# Designing a minibinder for a nuclear transport factor 2 family protein

The target is a nuclear transport factor 2 family protein from Chitinophagaceae.

Target sequence: MKFFFFIAMALTPFVHAVAQNKTSMELMTIQKRMEQYIAAVDAGDFKNAEKFLDNEFRVVLNNYNNSGTVASIGREQYLGMMETGKVGGNKRILSFLLIDIQDEAALVKLKLEGEKNVFINYYNLVKKNNEWLIVNDQPQISSKSASNQ

Starting binder: MTRKILIPIDGNDDGDSLTDTLKRVVKRAGENTTLIVPIPVKKVDEDIKKKYASLARSLLNDADDGDGSLELFIVPVEKNVAPNTAALKQVEEV

Co-folded model of the target and the binder:
């Protein structure tokens, strides 16, 4: 009785510590992957950027060029825009606004501050084969007011 | 615990506004959630750690969490450090 009781008591703190480590590891993994992805995008490094994207990845754009419609840019088109310099070529300051993980799904909200624009980007991720992949990017772009002066 | 949320809160120059924000965040978090809130501060010391630990307990006590499955970590971090990474490491070390 006392021997089994001590074993149970000793294992309870260990199980709690392991659960806390897993929570921090998953949050830190997603944070590191998003940092690496944004760095690749900003550099126009499409070969490194593609490693973070699911095959079904797309960018969803509301009212692109005052179109009044929602448009999407598929994975290969977006990577091609990086290759041709239409995406990337400037460095942005990244701040995390939210990381929200539910089992094998995650939502990440980022602030990306560039020279002329501020981006609020909403990302959806999935965990496939024990790897977090980006499936969706929905940017909201605002001009910085300093450009008027 | 199946849901993990990291939500940094900046602009905490007003203690009352911070408390109101944290109440809303806690209310929306729901059951079976680990909520980690990095708070940038000028200096991390024992007084500031005790302040935010007490605030976290107060917020959990005031929340009607039903089954007590909500965990709340309010983690003070220094302004000149990457606050999310510092907060995650501090929680991991607990």
């Amino acid at each position: 009785m006392k021997f089994f009781f001590f074993i149970a008591m000793a294992l309870t703190p260990f199980v709690h510590a392991v659960a806390q480590n897993k929570t921090s590891m998953e949050l830190m993994t997603i944070q590191k992957r998003m940092e690496q992805y944004i760095a690749a995008v900003d550099a126009g490094d499409f070969k490194n950027a593609e490693k973070f994207l699911d095959n079904e990845f797309r960018v969803v754009l509301n009212n692109y060029n005052n179109s009044g419609t929602v448009a999407s840019i598929g994975r290969e088109q977006y990577l091609g825009m990086m290759e041709t310099g239409k995406v990337g070529g400037n460095k942005r300051i990244l701040s995390f606004l939210l990381i929200d993980i539910q089992d094998e799904a995650a939502l990440v909200k980022l602030k990306l501050e560039g020279e002329k624009n501020v981006f609020i980007n909403y990302y959806n991720l999935v965990k496939k084969n024990n790897e977090w992949l980006i499936v969706n990017d929905q940017p909201q772009i605002s001009s910085k007011s300093a450009s008027n002066q | 615990m199946t849901r993990k949320i990291l939500i940094p809160i900046d602009g905490n120059d007003d203690g009352d506004s911070l408390t109101d924000t944290l109440k809303r965040v806690v209310k929306r978090a729901g059951e079976n959630t680990t909520l980690i809130v990095p708070i940038p501060v000028k200096k991390v010391d024992e007084d500031i750690k005790k302040k935010y630990a007490s605030l976290a307990r107060s917020l959990l006590n005031d929340a009607d969490d039903g089954d007590g499955s909500l965990e709340l970590f309010i983690v003070p971090v220094e302004k000149n450090v990457a606050p999310n990474t510092a907060a995650l490491k501090q929680v991991e070390e607990v």

All structures and outcomes described here are computed predictions, not experimental measurements.

## Mutant 1

Problem: What does p.Lys4Asp/p.Leu6Asn, in the first strand, do to the starting binder?

Solution: It causes a large predicted loss, with no reliable pose. Binder Lys4 originally forms a salt bridge with target Glu26, while Leu6 rests against target Leu27 and Ile99. Aspartate may repel Glu26, and asparagine may suit that nonpolar patch poorly.

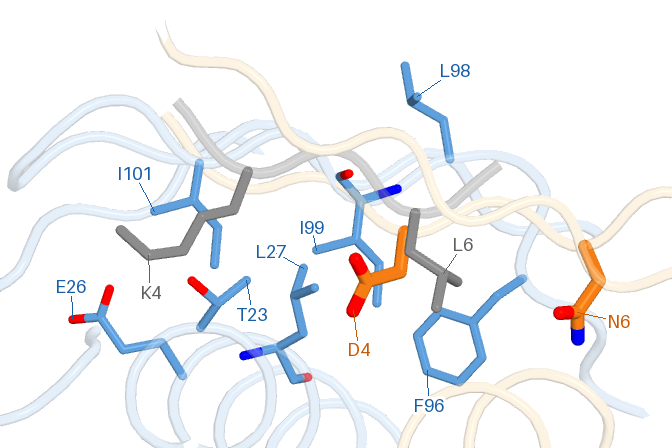
Mutations p.Lys4Asp/p.Leu6Asn overlaid on the earlier pose, with old side chains gray, new ones orange and target residues, including Glu26, Leu27 and Ile99, blue. Only one of the repeated predictions is pictured each time, with dashes for its possible hydrogen bonds; a bond that most other predictions lack is treated as absent in the text.

## Mutant 2

Problem: How does p.Leu6Glu/p.Ile7Phe, in the same strand, fare?

Solution: It is predicted to diminish binding sharply, and the binder's placement becomes uncertain. Glutamate would bring charge beside target Leu27 and Ile99, while phenylalanine may crowd target Leu98, which binder Ile7 contacts. Either could be responsible.

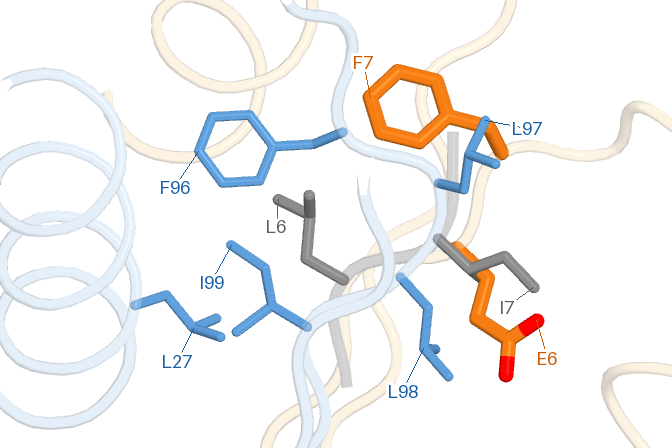
Mutations p.Leu6Glu/p.Ile7Phe overlaid on the earlier pose, beside target Leu27, Leu98 and Ile99.

## Mutant 3

Problem: What follows from p.Leu6Asn/p.Phe73Met, in the first and third strands?

Solution: A large predicted loss follows, without a dependable pose. In the current lead, Phe73 only grazes target Gln20, so losing the hydrophobic Leu6 seems the likelier cause, though that change is not isolated.

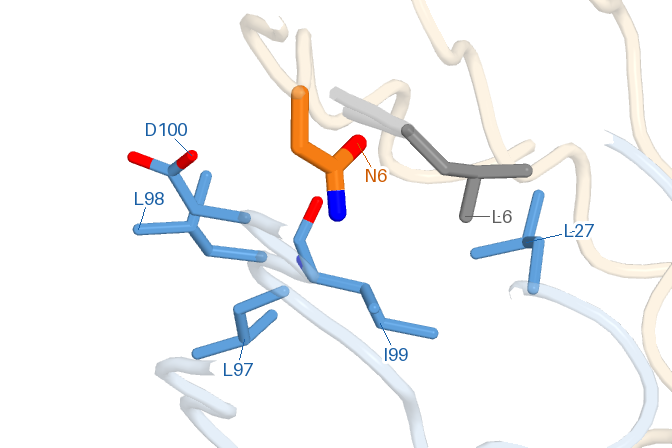
Mutation p.Leu6Asn with target Leu27 and Ile99.

## Mutant 4

Problem: Does p.Met1Ser, at the binder's N-terminus, matter?

Solution: Yes, it is predicted to boost binding, and this mutant becomes the current lead. Methionine has no stable target contact, whereas serine hydrogen-bonds to target Asp103. A small polar residue apparently suits this acidic loop position.

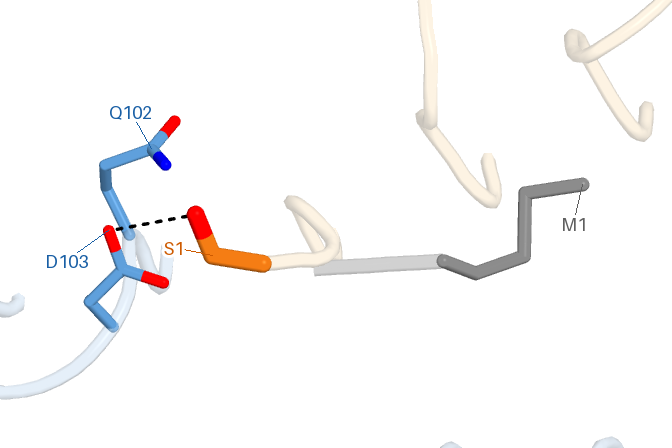
Mutation p.Met1Ser near target Gln102 and Asp103, with the old binder overlaid on the new pose.

## Mutant 5

Problem: What happens when p.Lys4Ser shortens a first-strand side chain?

Solution: Predicted binding is essentially unchanged, so the current lead stays. Serine gives up target Glu26 and Thr23 but keeps the Leu27 contact and the backbone hydrogen bond to Ile101. Elsewhere, binder Ser1 gains a bond to target Gln102, while binder Leu6 loses its packing against Ile99. The salt bridge seems dispensable here.

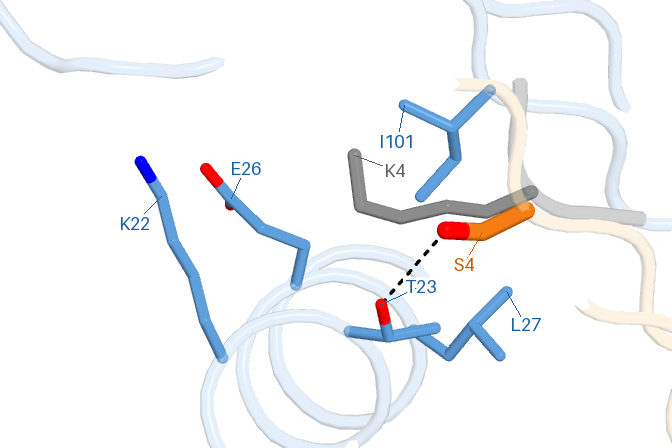
Mutation p.Lys4Ser with target Glu26, Leu27 and Ile101.

## Mutant 6

Problem: How does p.Ile36Leu/p.Ser69Tyr, in the second strand and a loop, compare with the current lead?

Solution: It gives a predicted loss. Binder Leu36 meets target Leu27 more fully than isoleucine does, and Tyr69 brushes target Met1. However, the pose shifts and binder Leu88 loses its backbone hydrogen bond to target Ser24, perhaps outweighing the added contact.

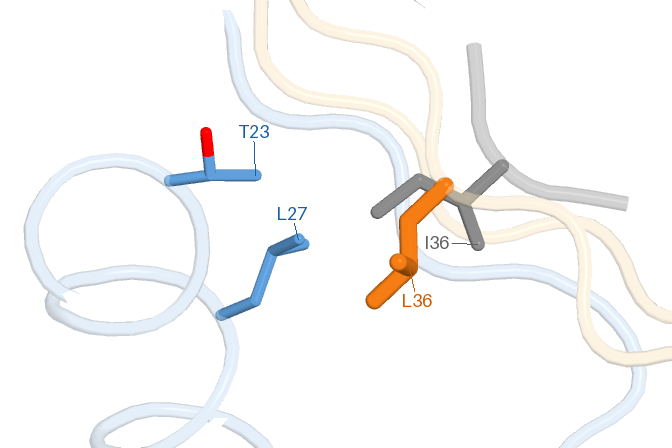
Mutation p.Ile36Leu with target Thr23 and Leu27.

## Mutant 7

Problem: What is the effect of p.Glu92Tyr, in the third helix?

Solution: The prediction is about level, and the mutation is not kept. Glutamate contacts target Asn21; tyrosine also reaches Met25 and Ser24, making a backbone hydrogen bond with the latter. These extra contacts bring no evident benefit.

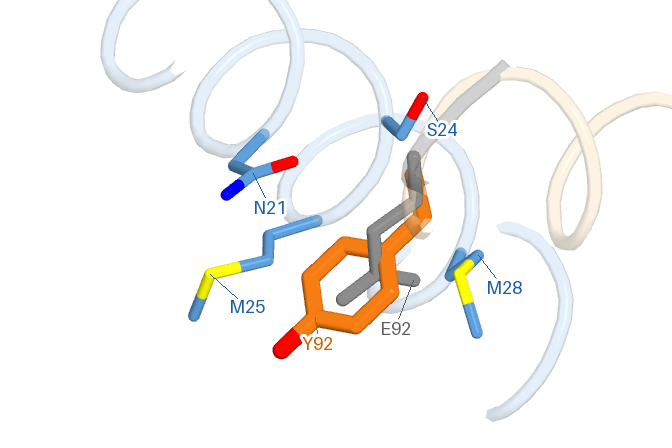
Mutation p.Glu92Tyr with target Asn21, Ser24 and Met25.

## Mutant 8

Problem: What comes of p.Ala56Gly/p.Asn84Ile, in the second and third helices?

Solution: A predicted gain makes this the current lead. Binder Asn84 only skims target Gln31 and Phe96, whereas isoleucine settles against both, plausibly because a nonpolar side chain suits the aromatic ring. Position 56 has no stable target contact, but its contribution cannot be separated out.

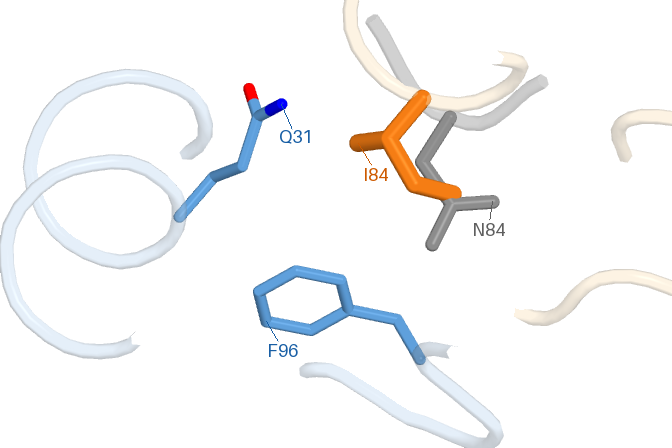
Mutation p.Asn84Ile with target Gln31 and Phe96.

## Mutant 9

Problem: How does the binder respond to p.Arg3Thr/p.Leu88Gln, in the first strand and third helix?

Solution: The predicted loss is large, and no trustworthy pose emerges. Threonine cannot reproduce the salt bridge from binder Arg3 to target Asp100. Glutamine puts a polar group where Leu88 lies against target Ser24, Leu27 and Met28. Both changes may contribute.

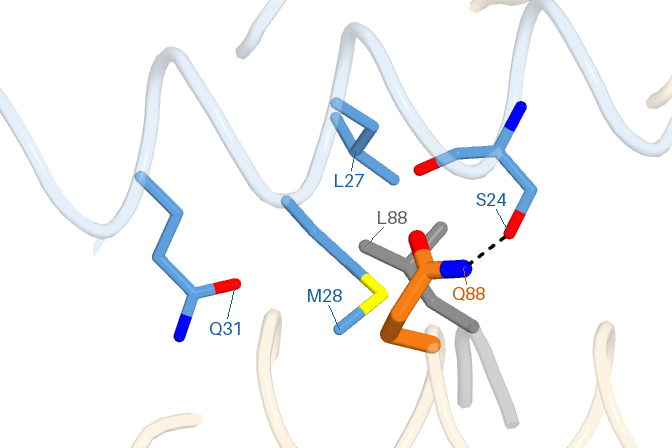
Mutation p.Leu88Gln with target Ser24, Leu27 and Met28.

## Mutant 10

Problem: What about p.Arg3Ser/p.Ile5Ala, both in the first strand?

Solution: The pair is predicted to diminish binding greatly, leaving the pose unresolved. Both original side chains engage target Asp100, arginine through charge and isoleucine through packing. Shortening them probably removes that support, and alanine also favors strands less than isoleucine does.

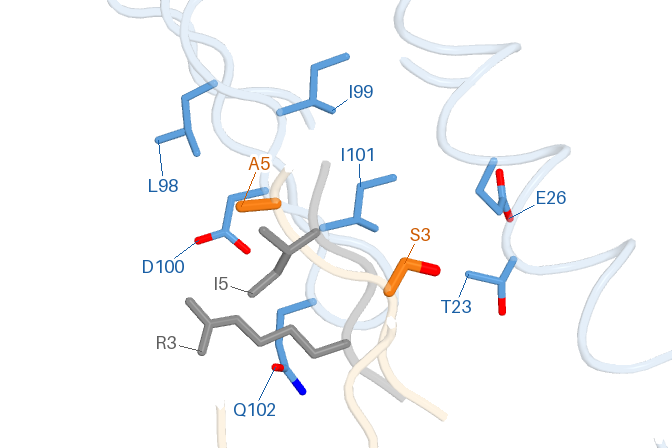
Mutations p.Arg3Ser/p.Ile5Ala with target Asp100 and Gln102.

## Mutant 11

Problem: Where does p.Ile74Val/p.Glu92Ala, in the third strand and third helix, leave the design?

Solution: It yields a predicted gain and becomes the current lead. Position 74 has no lasting target contact either way, and binder Ala92 only brushes target Asn21 and Ser24, where glutamate leans on Ser24. The contacts do not explain the improvement.

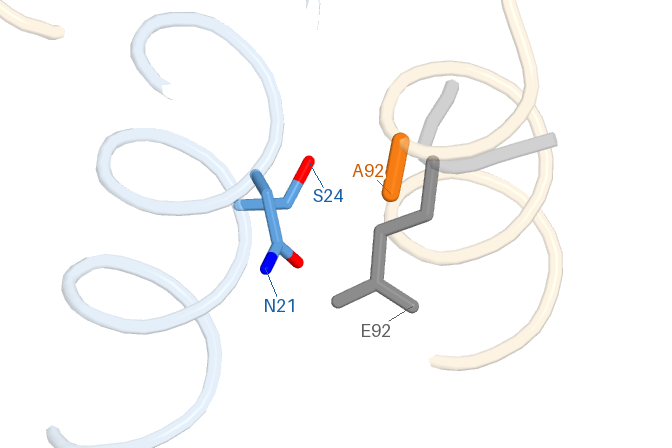
Mutation p.Glu92Ala with target Asn21 and Ser24.

## Mutant 12

Problem: What does the loop mutation p.Ser69Thr do?

Solution: It produces a large predicted loss. Neither residue steadily contacts the target, yet binder Lys4 loses its Glu26 salt bridge and Leu27 contact, and binder Pro8 parts from target Leu97. The branched threonine may act indirectly by altering the loop.

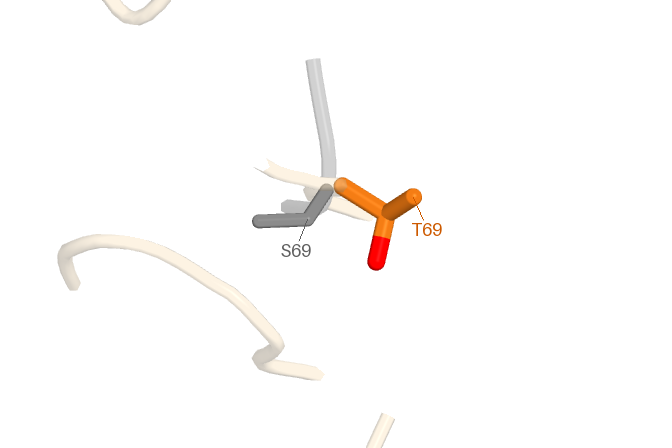
Mutation p.Ser69Thr, with no target residue close enough to draw.

## Mutant 13

Problem: Does p.Tyr52Leu, in the second helix, change the prediction?

Solution: It is predicted to diminish binding. Neither side chain has a stable target contact, so the interface offers no explanation; an effect on the binder's own fold is possible.

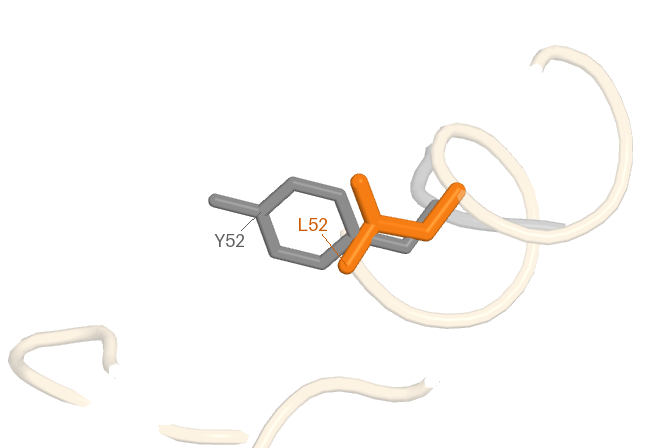
Mutation p.Tyr52Leu, with no target residue within drawing range.

## Mutant 14

Problem: What results from the combination p.Lys4Ser/p.Tyr52Leu?

Solution: The predicted loss is large, exceeding that of p.Tyr52Leu alone. The salt bridge to target Glu26 disappears, binder Leu6 leaves target Leu27, and binder Leu88 loses its bond to Ser24, despite new N-terminal bonds to target Gln102 and Asp103. Serine at position 4, tolerated earlier, appears costly in this background.

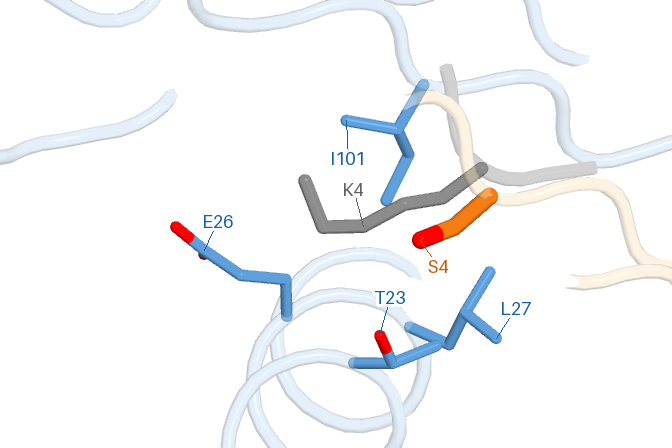
Mutation p.Lys4Ser with target Thr23, Glu26, Leu27 and Ile101.

## Mutant 15

Problem: How does p.Lys4Tyr/p.Ile84Val, in the first strand and third helix, perform?

Solution: The result is a predicted loss. Tyrosine lies along target Thr23, Glu26, Leu27 and Ile101 but cannot form lysine's salt bridge. Valine still meets target Gln31 and Phe96, with less nonpolar surface to offer. Either could matter, as could the lost bond from binder Leu88 to target Ser24.

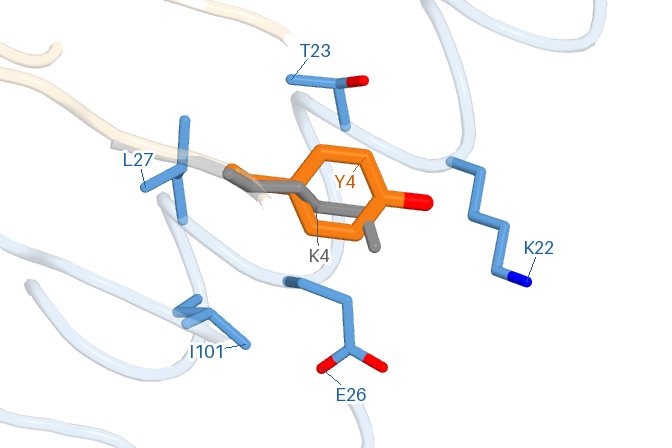
Mutation p.Lys4Tyr with target Thr23, Glu26, Leu27 and Ile101.

## Mutant 16

Problem: What happens with p.Thr2Ser/p.Lys4Ser, near the N-terminus?

Solution: Together they are predicted to diminish binding. Binder Ser2 makes backbone hydrogen bonds with target Gln102 and Asp103, which threonine only grazes. That may not offset losing the Glu26 salt bridge, along with the packing of binder Pro8 against target Leu97 and Leu88 against Ser24.

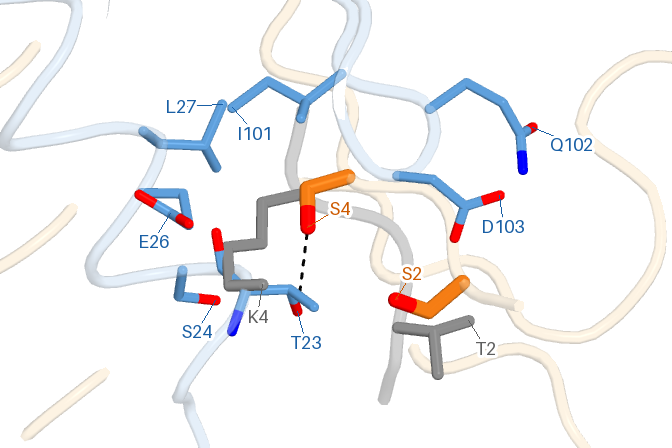
Mutations p.Thr2Ser/p.Lys4Ser with target Glu26, Gln102 and Asp103.

## Mutant 17

Problem: What do the charge changes p.Ala53Lys/p.Lys89Glu, in the second and third helices, bring?

Solution: Predicted binding holds roughly steady, and the current lead stays. Position 53 makes no stable target contact, and either residue at 89 only skims target Met28, which may explain the indifference to charge.

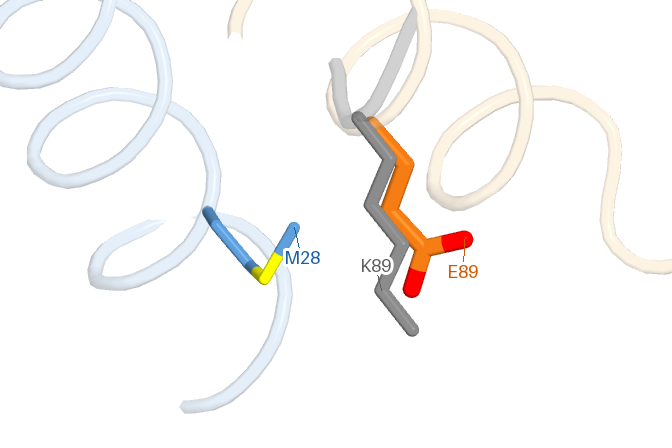
Mutation p.Lys89Glu with target Met28.

## What the predictions favor

The best design is mutant 11, carrying p.Met1Ser/p.Ala56Gly/p.Ile74Val/p.Asn84Ile/p.Glu92Ala. It shows a large predicted gain over the start and a confidently modelled interface.

Final binder: STRKILIPIDGNDDGDSLTDTLKRVVKRAGENTTLIVPIPVKKVDEDIKKKYASLGRSLLNDADDGDGSLELFVVPVEKNVAPITAALKQVAEV

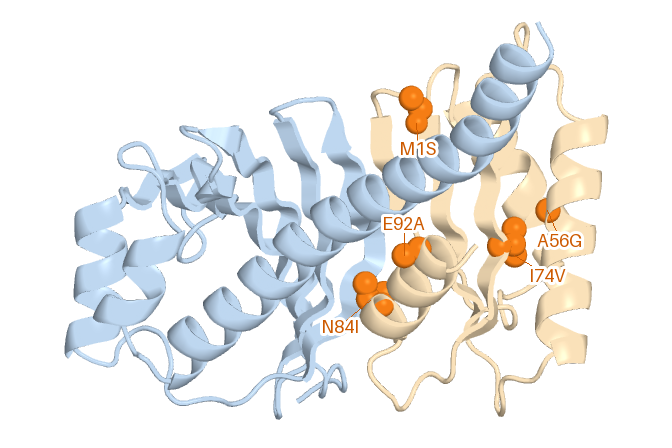
The final complex, with the target pale blue, the binder pale orange and side chains that differ from the start as orange spheres.

The predictions favor a binder strand paired with the target's strand, through backbone bonds from binder Lys4 to target Ile101 and from Leu6 to Ile99. Along it, they favor arginine at 3 and isoleucine at 5 for target Asp100, lysine at 4 for Glu26, and nonpolar residues at 6 to 8 for Leu27, Leu98 and Leu97. Serine is preferred to methionine at position 1.

The binder's third helix supplies the other main surface: hydrophobic Ile84 against target Gln31 and Phe96, polar Thr85 bonded to Gln31, and Leu88 against Ser24, Leu27 and Met28. Alanine suffices at binder position 92. Most of these preferences rest on paired mutations or modelled contacts, so individual roles remain inferences.

The predictions argue against polar residues at binder positions 6 and 88, shortening positions 3 and 5, and replacing Lys4, which is at best neutral. They also disfavor p.Tyr52Leu and p.Ser69Thr, even though both lie away from the target.